The target was a DNA binding stress protein from Gammaproteobacteria.

Target sequence: MSDVVKKLSIIMADTYALYLKTQNYHWHVTGPQFKALHELFEMQYLQLAEAADQVAERLRIMGHKAPATFKEFEQLKKIKDGDSSLDANQMVIELAKDHDTLVKDLNQAMTLAQENNDEGTANLLSNRIEEHEKSRWMLNASRAK

The site combined two mostly helical stretches of the target, Pro32 to Met43 and Glu130 to Lys145. It offered hydrophobic side chains such as Leu37, Leu40, Trp137 and Met138 among polar and charged neighbours.

Starting minibinder, 75 residues: SALEERRADILLLIILYAYAGRPEYKEEAIRLWREAGDALSALEIAQELYREARSKGFLTPDAERNIARFSRAVS

The two are predicted to dock like this:
Amino acid sequence: MSDVVKKLSIIMADTYALYLKTQNYHWHVTGPQFKALHELFEMQYLQLAEAADQVAERLRIMGHKAPATFKEFEQLKKIKDGDSSLDANQMVIELAKDHDTLVKDLNQAMTLAQENNDEGTANLLSNRIEEHEKSRWMLNASRAK
Amino acid sequence: SALEERRADILLLIILYAYAGRPEYKEEAIRLWREAGDALSALEIAQELYREARSKGFLTPDAERNIARFSRAVS
């Protein structure tokens, strides 16, 4: 079991966890920024659903099963479940922090992929990093000061 | 403050228009800007978005085009 495959499995679980958490906050956000945040969270969880598919397909291309059950996700993920009672500002802060958690794990996986001369995995990871950084930037831009 | 919140809302709608391209985001950003009157400049907000997105490497051709369209609409 390669270290890259172990990292991708964790990234898969966290991508799916963040997908559900962003969707949770899409359903539950309230307050004066409701309309804009409702739409931002939707755009981002749709991107995360596609991201999960890309990570899972990379695992399959590498000859490995992707984690695909709630039990597997719970055992692997680092991202904590969402709390639907949070106010909008706290929802945004938590999501931005969670994107940073994924960027850190993606960078660790990048180092491993490069050590193995695995350009296909490195390309996926580079695209995922940029998308998470952009999502975090949009979340930070939305915060009321 | 309420003004800072309104500015953040307009900025977020411009971001949504830039990256999702849906005209309703532009229309809503303009509506909120007009409600704020002279207290906010939608052009300055869009110009700041452009500079920040360019600086961070997030500026796609579509986003650049849409920011320009928004800027012309509020000039």

The binder's first helix laid Leu11, Leu12, Ile15, Leu16 and Tyr19 across the site. Its second helix reached target Lys35 and Glu39, while its third helix and loop residue Phe58 gathered around target Trp137. All structures and outcomes here were computed, and none was measured in an experiment. Each mutant was made from and compared with the working design, meaning the best one up to that point.

## Mutant 1: E27R

E27R greatly reduced predicted binding and was dropped. Binder Glu27, in helix 2, had no stable contact with the target, yet the arginine version could not be placed reliably. The contacts did not explain this loss.

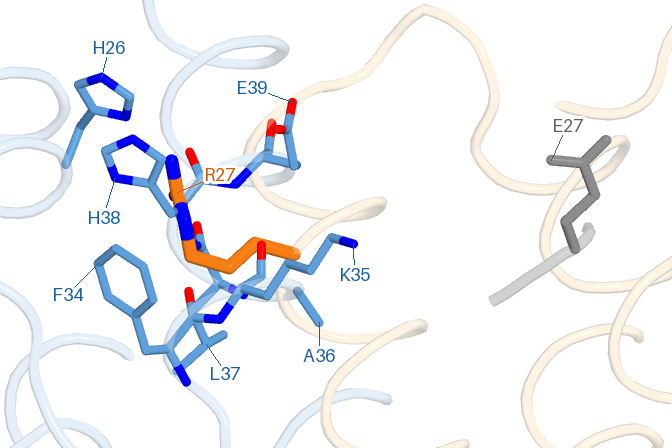
E27R overlaid on the earlier pose near target Lys35, His38 and Glu39, with the old side chain gray, the new one orange and target residues blue. Each close-up shows one of several predicted models, with close polar atoms joined by dashes; the text counts only contacts that most of the models share.

## Mutant 2: L11F+Y25N

L11F+Y25N came out far behind in the prediction. Binder Leu11 had rested against target Ala141, and Tyr25 had both leaned on and hydrogen-bonded to target Glu39. The mutant had no dependable binding geometry, so neither the bulkier phenylalanine nor the shorter asparagine could be singled out.

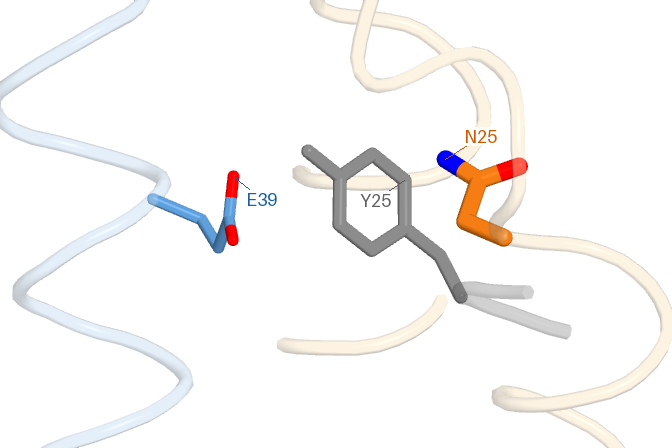
Y25N superimposed on the earlier pose beside target Glu39.

## Mutant 3: D9L+L12F

With D9L+L12F, predicted binding was sharply reduced. Binder Asp9 had hydrogen-bonded to target Gln33, while Leu12 had nestled among target Ala36, Leu37, Leu40 and Ser142. No trustworthy complex emerged. Losing a polar partner or crowding that hollow with a ring could each have contributed, and the starting design stayed.

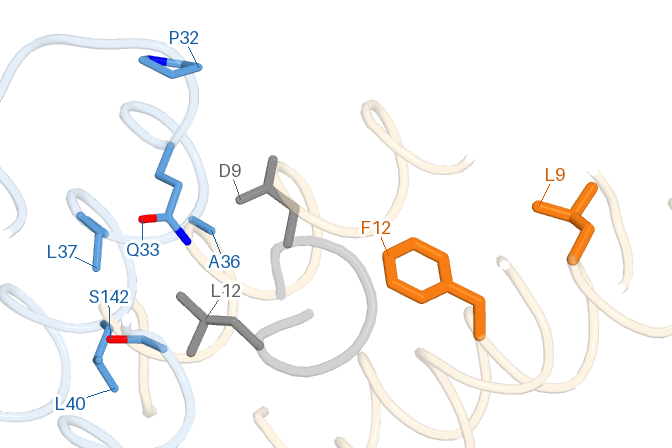
D9L+L12F overlaid on the earlier pose, with target Gln33, Ala36, Leu37, Leu40 and Ser142.

## Mutant 4: D9H

D9H greatly improved predicted binding and became the working design. The hydrogen bond from binder Asp9 to target Gln33 gave way to histidine packing against that residue. Further along helix 1, Leu13 and Leu16 gained contact with target Ala36, suggesting that the helix sat more snugly. The gain came even though binder Glu28 lost its salt bridge to target Lys35 and binder Arg7 approached the similarly charged target Lys145.

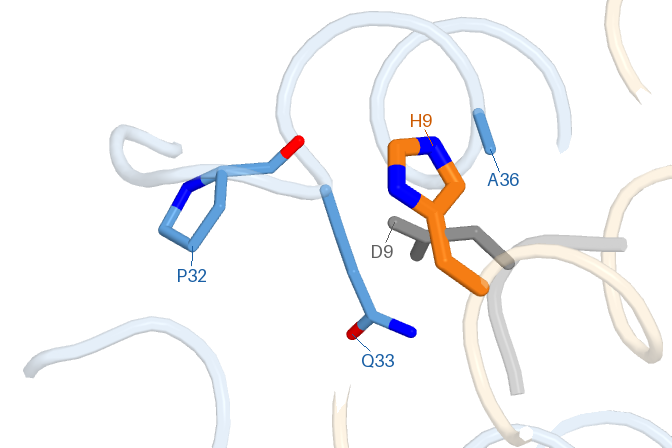
D9H with target Pro32, Gln33 and Ala36.

## Mutant 5: L16Y+E52N

The prediction put L16Y+E52N far behind the working design. Binder Leu16 had touched target Ala36, Glu39 and Leu40, and Glu52 in helix 3 had lain against target Trp137. The mutant's placement was uncertain. Tyrosine may have been too large at position 16, but its effect could not be separated from that of shortening residue 52.

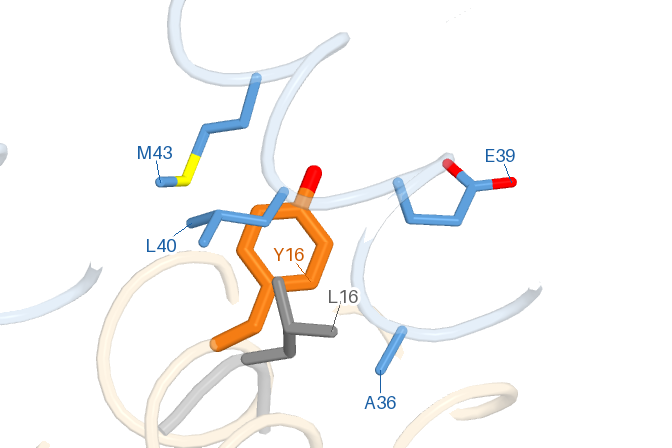
L16Y with target Ala36, Glu39, Leu40 and Met43.

## Mutant 6: Y25N+L49V

Y25N+L49V reduced predicted binding by a wide margin and was set aside. Binder Tyr25 had engaged target Glu39, and Leu49 had contacted target Trp137. Shortening both side chains may have loosened separate parts of the interface together, although there was no reliable complex to check this against.

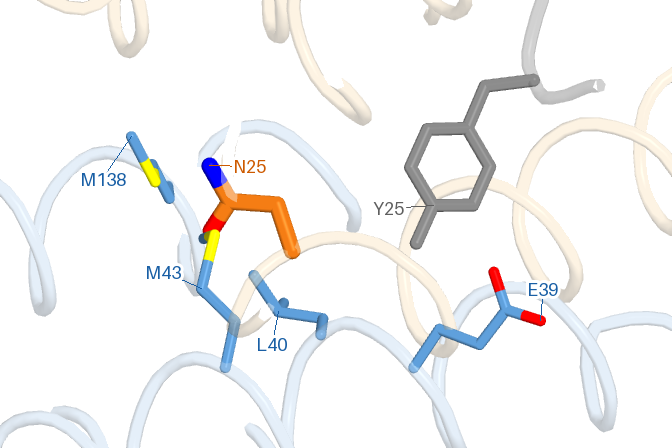
Y25N laid over the earlier pose, with target Glu39, Leu40, Met43 and Met138.

## Mutant 7: L16M

L16M left predicted binding essentially unchanged, so leucine stayed. Methionine kept the contacts with target Glu39 and Leu40 but not Ala36. Binder Leu12 and Leu13 also lost some packing, while Arg7 moved away from target Lys145. A flexible, nonaromatic hydrophobic side chain seemed an adequate substitute here.

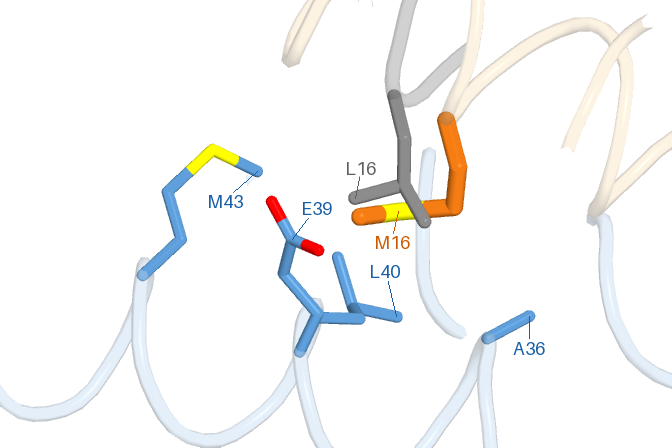
L16M beside target Ala36, Glu39, Leu40 and Met43.

## Mutant 8: A8E

Predicted binding was strongly reduced by A8E. Binder Ala8 in helix 1 had only grazed target Gln33 and Ser142 to Ala144. Glutamate pressed against target Arg143 and Ala144 and hydrogen-bonded to the backbone of Ala144 and Lys145. The extra contacts did not pay off, perhaps because fitting a larger, charged group there and stripping away its water cost more than they returned.

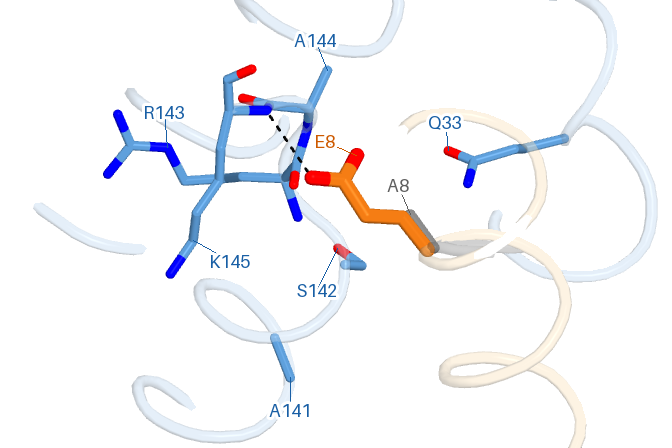
A8E with target Gln33 and the stretch from Ala141 to Lys145.

## Mutant 9: L11K+A20T

L11K+A20T came out ahead in the prediction, and both helix 1 swaps were carried forward. Binder Lys11 lay against target Ala141 as leucine had, and Thr20, like alanine, only brushed target Met43. Binder Leu16 lost contact with target Glu39. Lysine can pack through its carbon chain while leaving its charge in water, but the contacts showed neither the reason for the gain nor which swap supplied it.

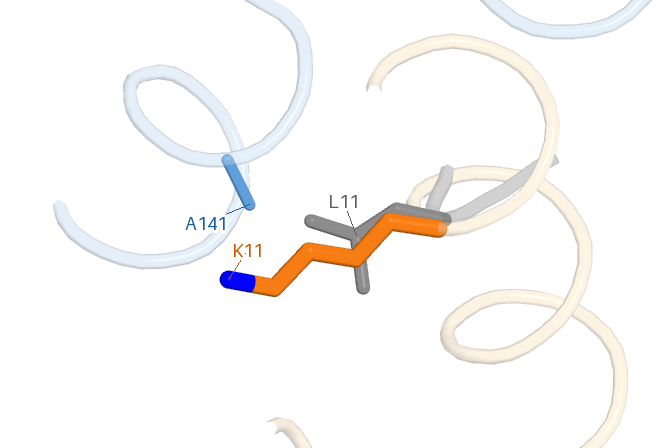
L11K next to target Ala141.

## Mutant 10: K56V

K56V reduced predicted binding and was not kept. Both lysine and valine at this helix 3 position touched target Trp137, but binder Glu52 lost its hydrogen bond to that tryptophan, and Ala8 lost contact with target Arg143. A new hydrogen bond from binder His9 to the target Pro32 backbone and packing of Ile15 against target Ala141 did not compensate. Short, beta-branched valine may have suited the helix less well.

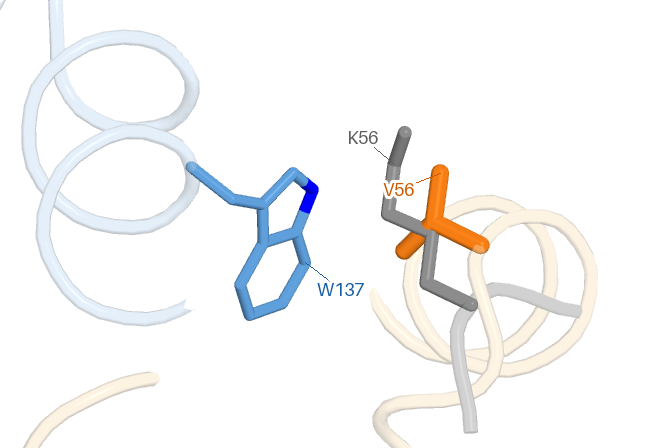
K56V against target Trp137.

## Mutant 11: L16F+E48D

L16F+E48D finished far behind in the prediction. Binder Phe16 kept leucine's contacts with target Ala36 and Leu40 and added Glu39, but Leu12 parted from target Leu37 and Leu13 from Ala36. In helix 3, the shorter Asp48 lost the salt bridge that Glu48 had made with target Lys145. The cause could have been the ring displacing its neighbours, the missing charge pair, or both.

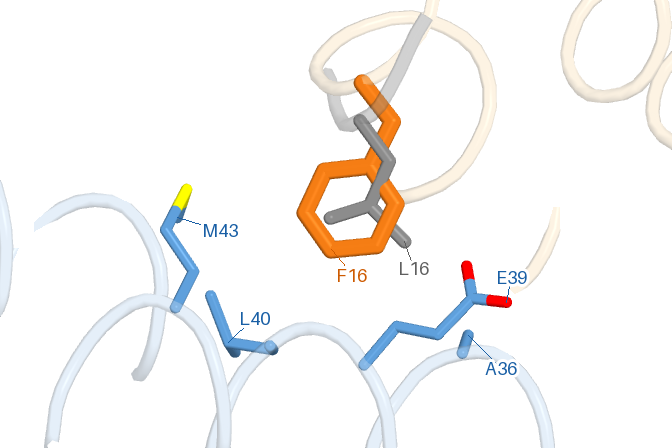
L16F among target Ala36, Glu39, Leu40 and Met43.

## Mutant 12: Y25R+L49V

Y25R+L49V improved predicted binding, and both swaps entered the working design. Binder Arg25 still lay against target Glu39 but replaced tyrosine's hydrogen bond with a salt bridge, and loop residue Arg22 paired with the same glutamate. Val49 retained contact with target Trp137, which binder Ile15 now reached too. Since L49V had also been in the unsuccessful mutant 6, charge pairing was the likelier explanation, though neither swap was tested alone.

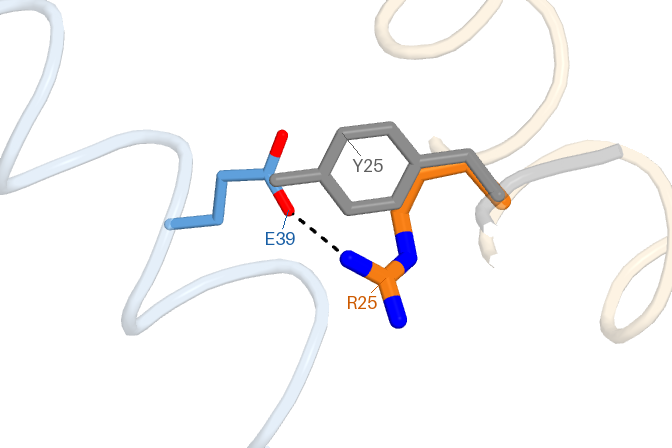
Y25R beside target Glu39.

## Mutant 13: Y19I+A53V

For Y19I+A53V, predicted binding was greatly reduced. Binder Tyr19 had spanned target Lys134, Trp137 and Met138, whereas isoleucine reached only Met138. Val53 touched Trp137 as alanine had, but binder Val49 lost that contact and Phe58 lost target Glu133. Removing the broad aromatic face probably hurt, and extra bulk at position 53 may also have disturbed the fit.

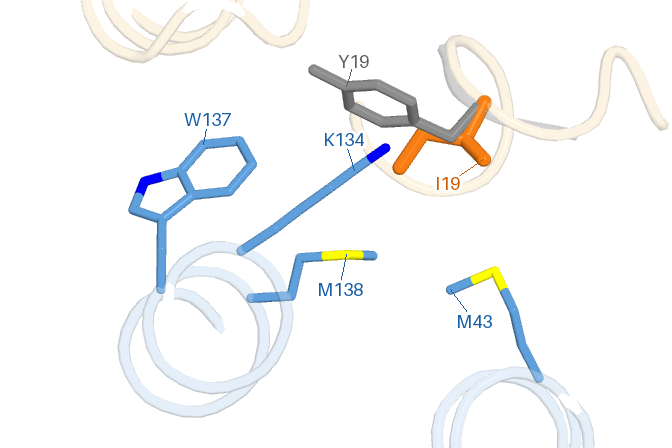
Y19I with target Met43, Lys134, Trp137 and Met138.

## Mutant 14: A8N+H9L

A8N+H9L fell far behind the working design in the prediction. Binder Asn8 traded alanine's packing against target Arg143 for a hydrogen bond to its backbone, and Leu9 touched target Gln33 as histidine had. Binder Leu12 lost target Leu40, hinting that one or both swaps had disturbed the seating of helix 1.

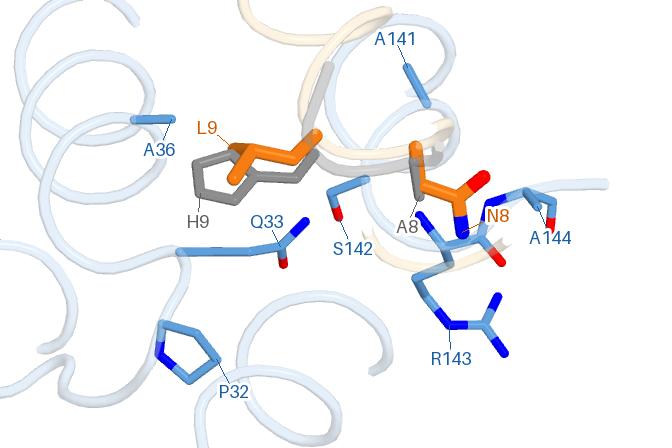
A8N+H9L near target Gln33, Ala36, Ser142 and Arg143.

## Mutant 15: R25N+K56L

Predicted binding was about the same with R25N+K56L, so the working design stood. Binder Asn25 hydrogen-bonded to target Glu39 in place of arginine's salt bridge, Leu16 regained contact with Glu39, and Leu56 took over lysine's packing against target Trp137. Asparagine had fared badly in mutants 2 and 6, but its partner swap differed here, and the Arg22 salt bridge may have cushioned the change. Leucine, longer and more helix-friendly than valine, may have suited position 56, although the swaps could also have offset each other.

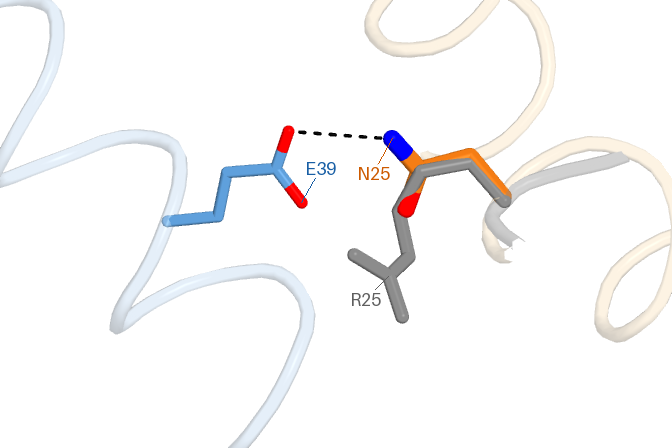
R25N next to target Glu39.

## Mutant 16: E4Y+H9L

E4Y+H9L sharply reduced predicted binding. Binder Glu4 had only skimmed target Ala144 and Lys145, and tyrosine merely skimmed Ala144. Leu9 kept histidine's contact with target Gln33, yet binder Ala8, Leu12 and Leu13 lost target Arg143, Leu40 and Ala36, respectively. Every mutant carrying Leu9 had done poorly, which cast suspicion on it without isolating it.

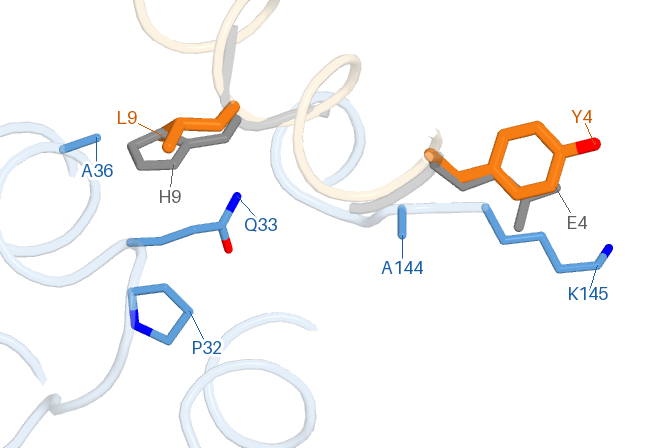
E4Y+H9L with target Pro32, Gln33, Ala36, Ala144 and Lys145.

## Mutant 17: A8L

A8L came out behind in the prediction. Leucine added target Ala144 to alanine's contact with Arg143, but binder Leu12 again lost target Leu40. Charged, polar and hydrophobic replacements had now all accompanied losses at position 8, suggesting that small size mattered most there.

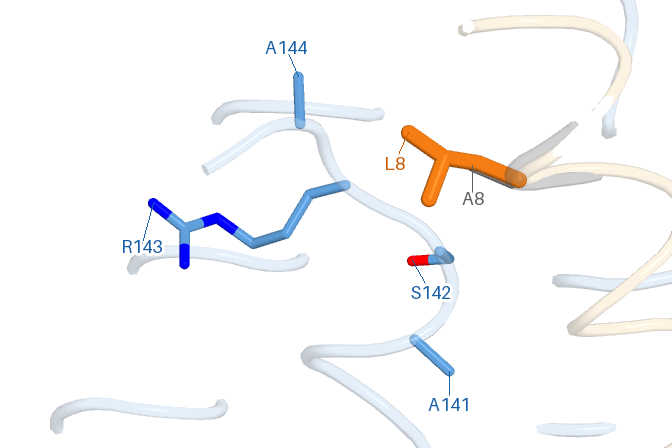
A8L alongside target Ala141 to Ala144.

## Mutant 18: E4M

E4M made no appreciable difference to predicted binding and was not adopted. Binder Met4 only grazed target Ala144, much as glutamate had grazed Ala144 and Lys145. That fitted a position on the fringe of the interface.

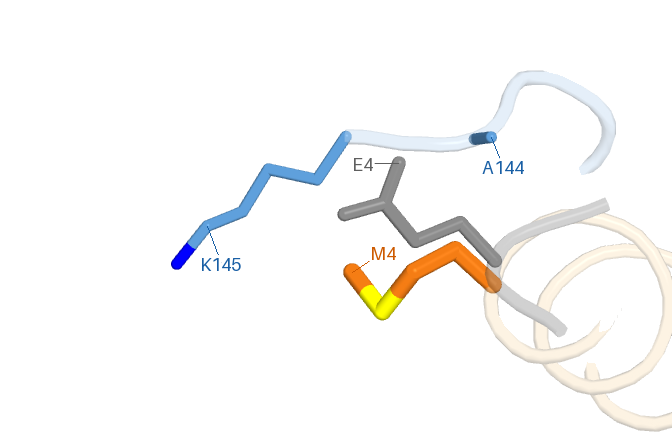
E4M near target Ala144 and Lys145.

## The best design and what the predictions favored

The best design was mutant 12, carrying D9H+L11K+A20T+Y25R+L49V. It came out far ahead of the start in the prediction, with a confidently modelled interface.

Final sequence: SALEERRAHIKLLIILYAYTGRPERKEEAIRLWREAGDALSALEIAQEVYREARSKGFLTPDAERNIARFSRAVS

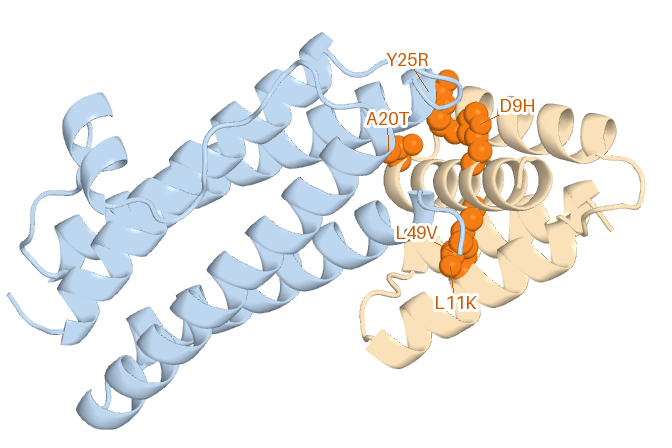
The whole final complex, with the target pale blue, the binder pale orange and side chains that differ from the start as orange spheres.

The predictions favored a closely seated first helix. Binder Leu12, Leu13 and Leu16 covered the target patch around Ala36, Leu37 and Leu40, while Ile15 and the aromatic Tyr19 covered Trp137 and Met138. Position 8 did best as a small alanine, and position 9 as histidine against target Gln33, the only swap that improved predicted binding on its own. Position 16 accepted leucine or methionine.

Target Trp137 was best surrounded by binder Val49, Glu52, Ala53, Lys56 and Phe58, with Glu52 supplying a hydrogen bond. At target Glu39, the favored arrangement was positive charge from binder Arg22 and Arg25, though Asn25 was tolerated alongside Leu56. Lys11 and Thr20 were supported only as a pair, and peripheral position 4 accepted methionine.

The predictions argued against larger residues at binder position 8, valine at 56 and, for unclear reasons, arginine at 27. With less certainty, because the swaps came in pairs, they also disfavored leucine at 9, aromatic rings at 11, 12 or 16, and loss of the Tyr19 ring. New contacts at a swapped residue were a poor guide by themselves, and several mutants that gained them fell behind in the prediction while losing packing at Leu12.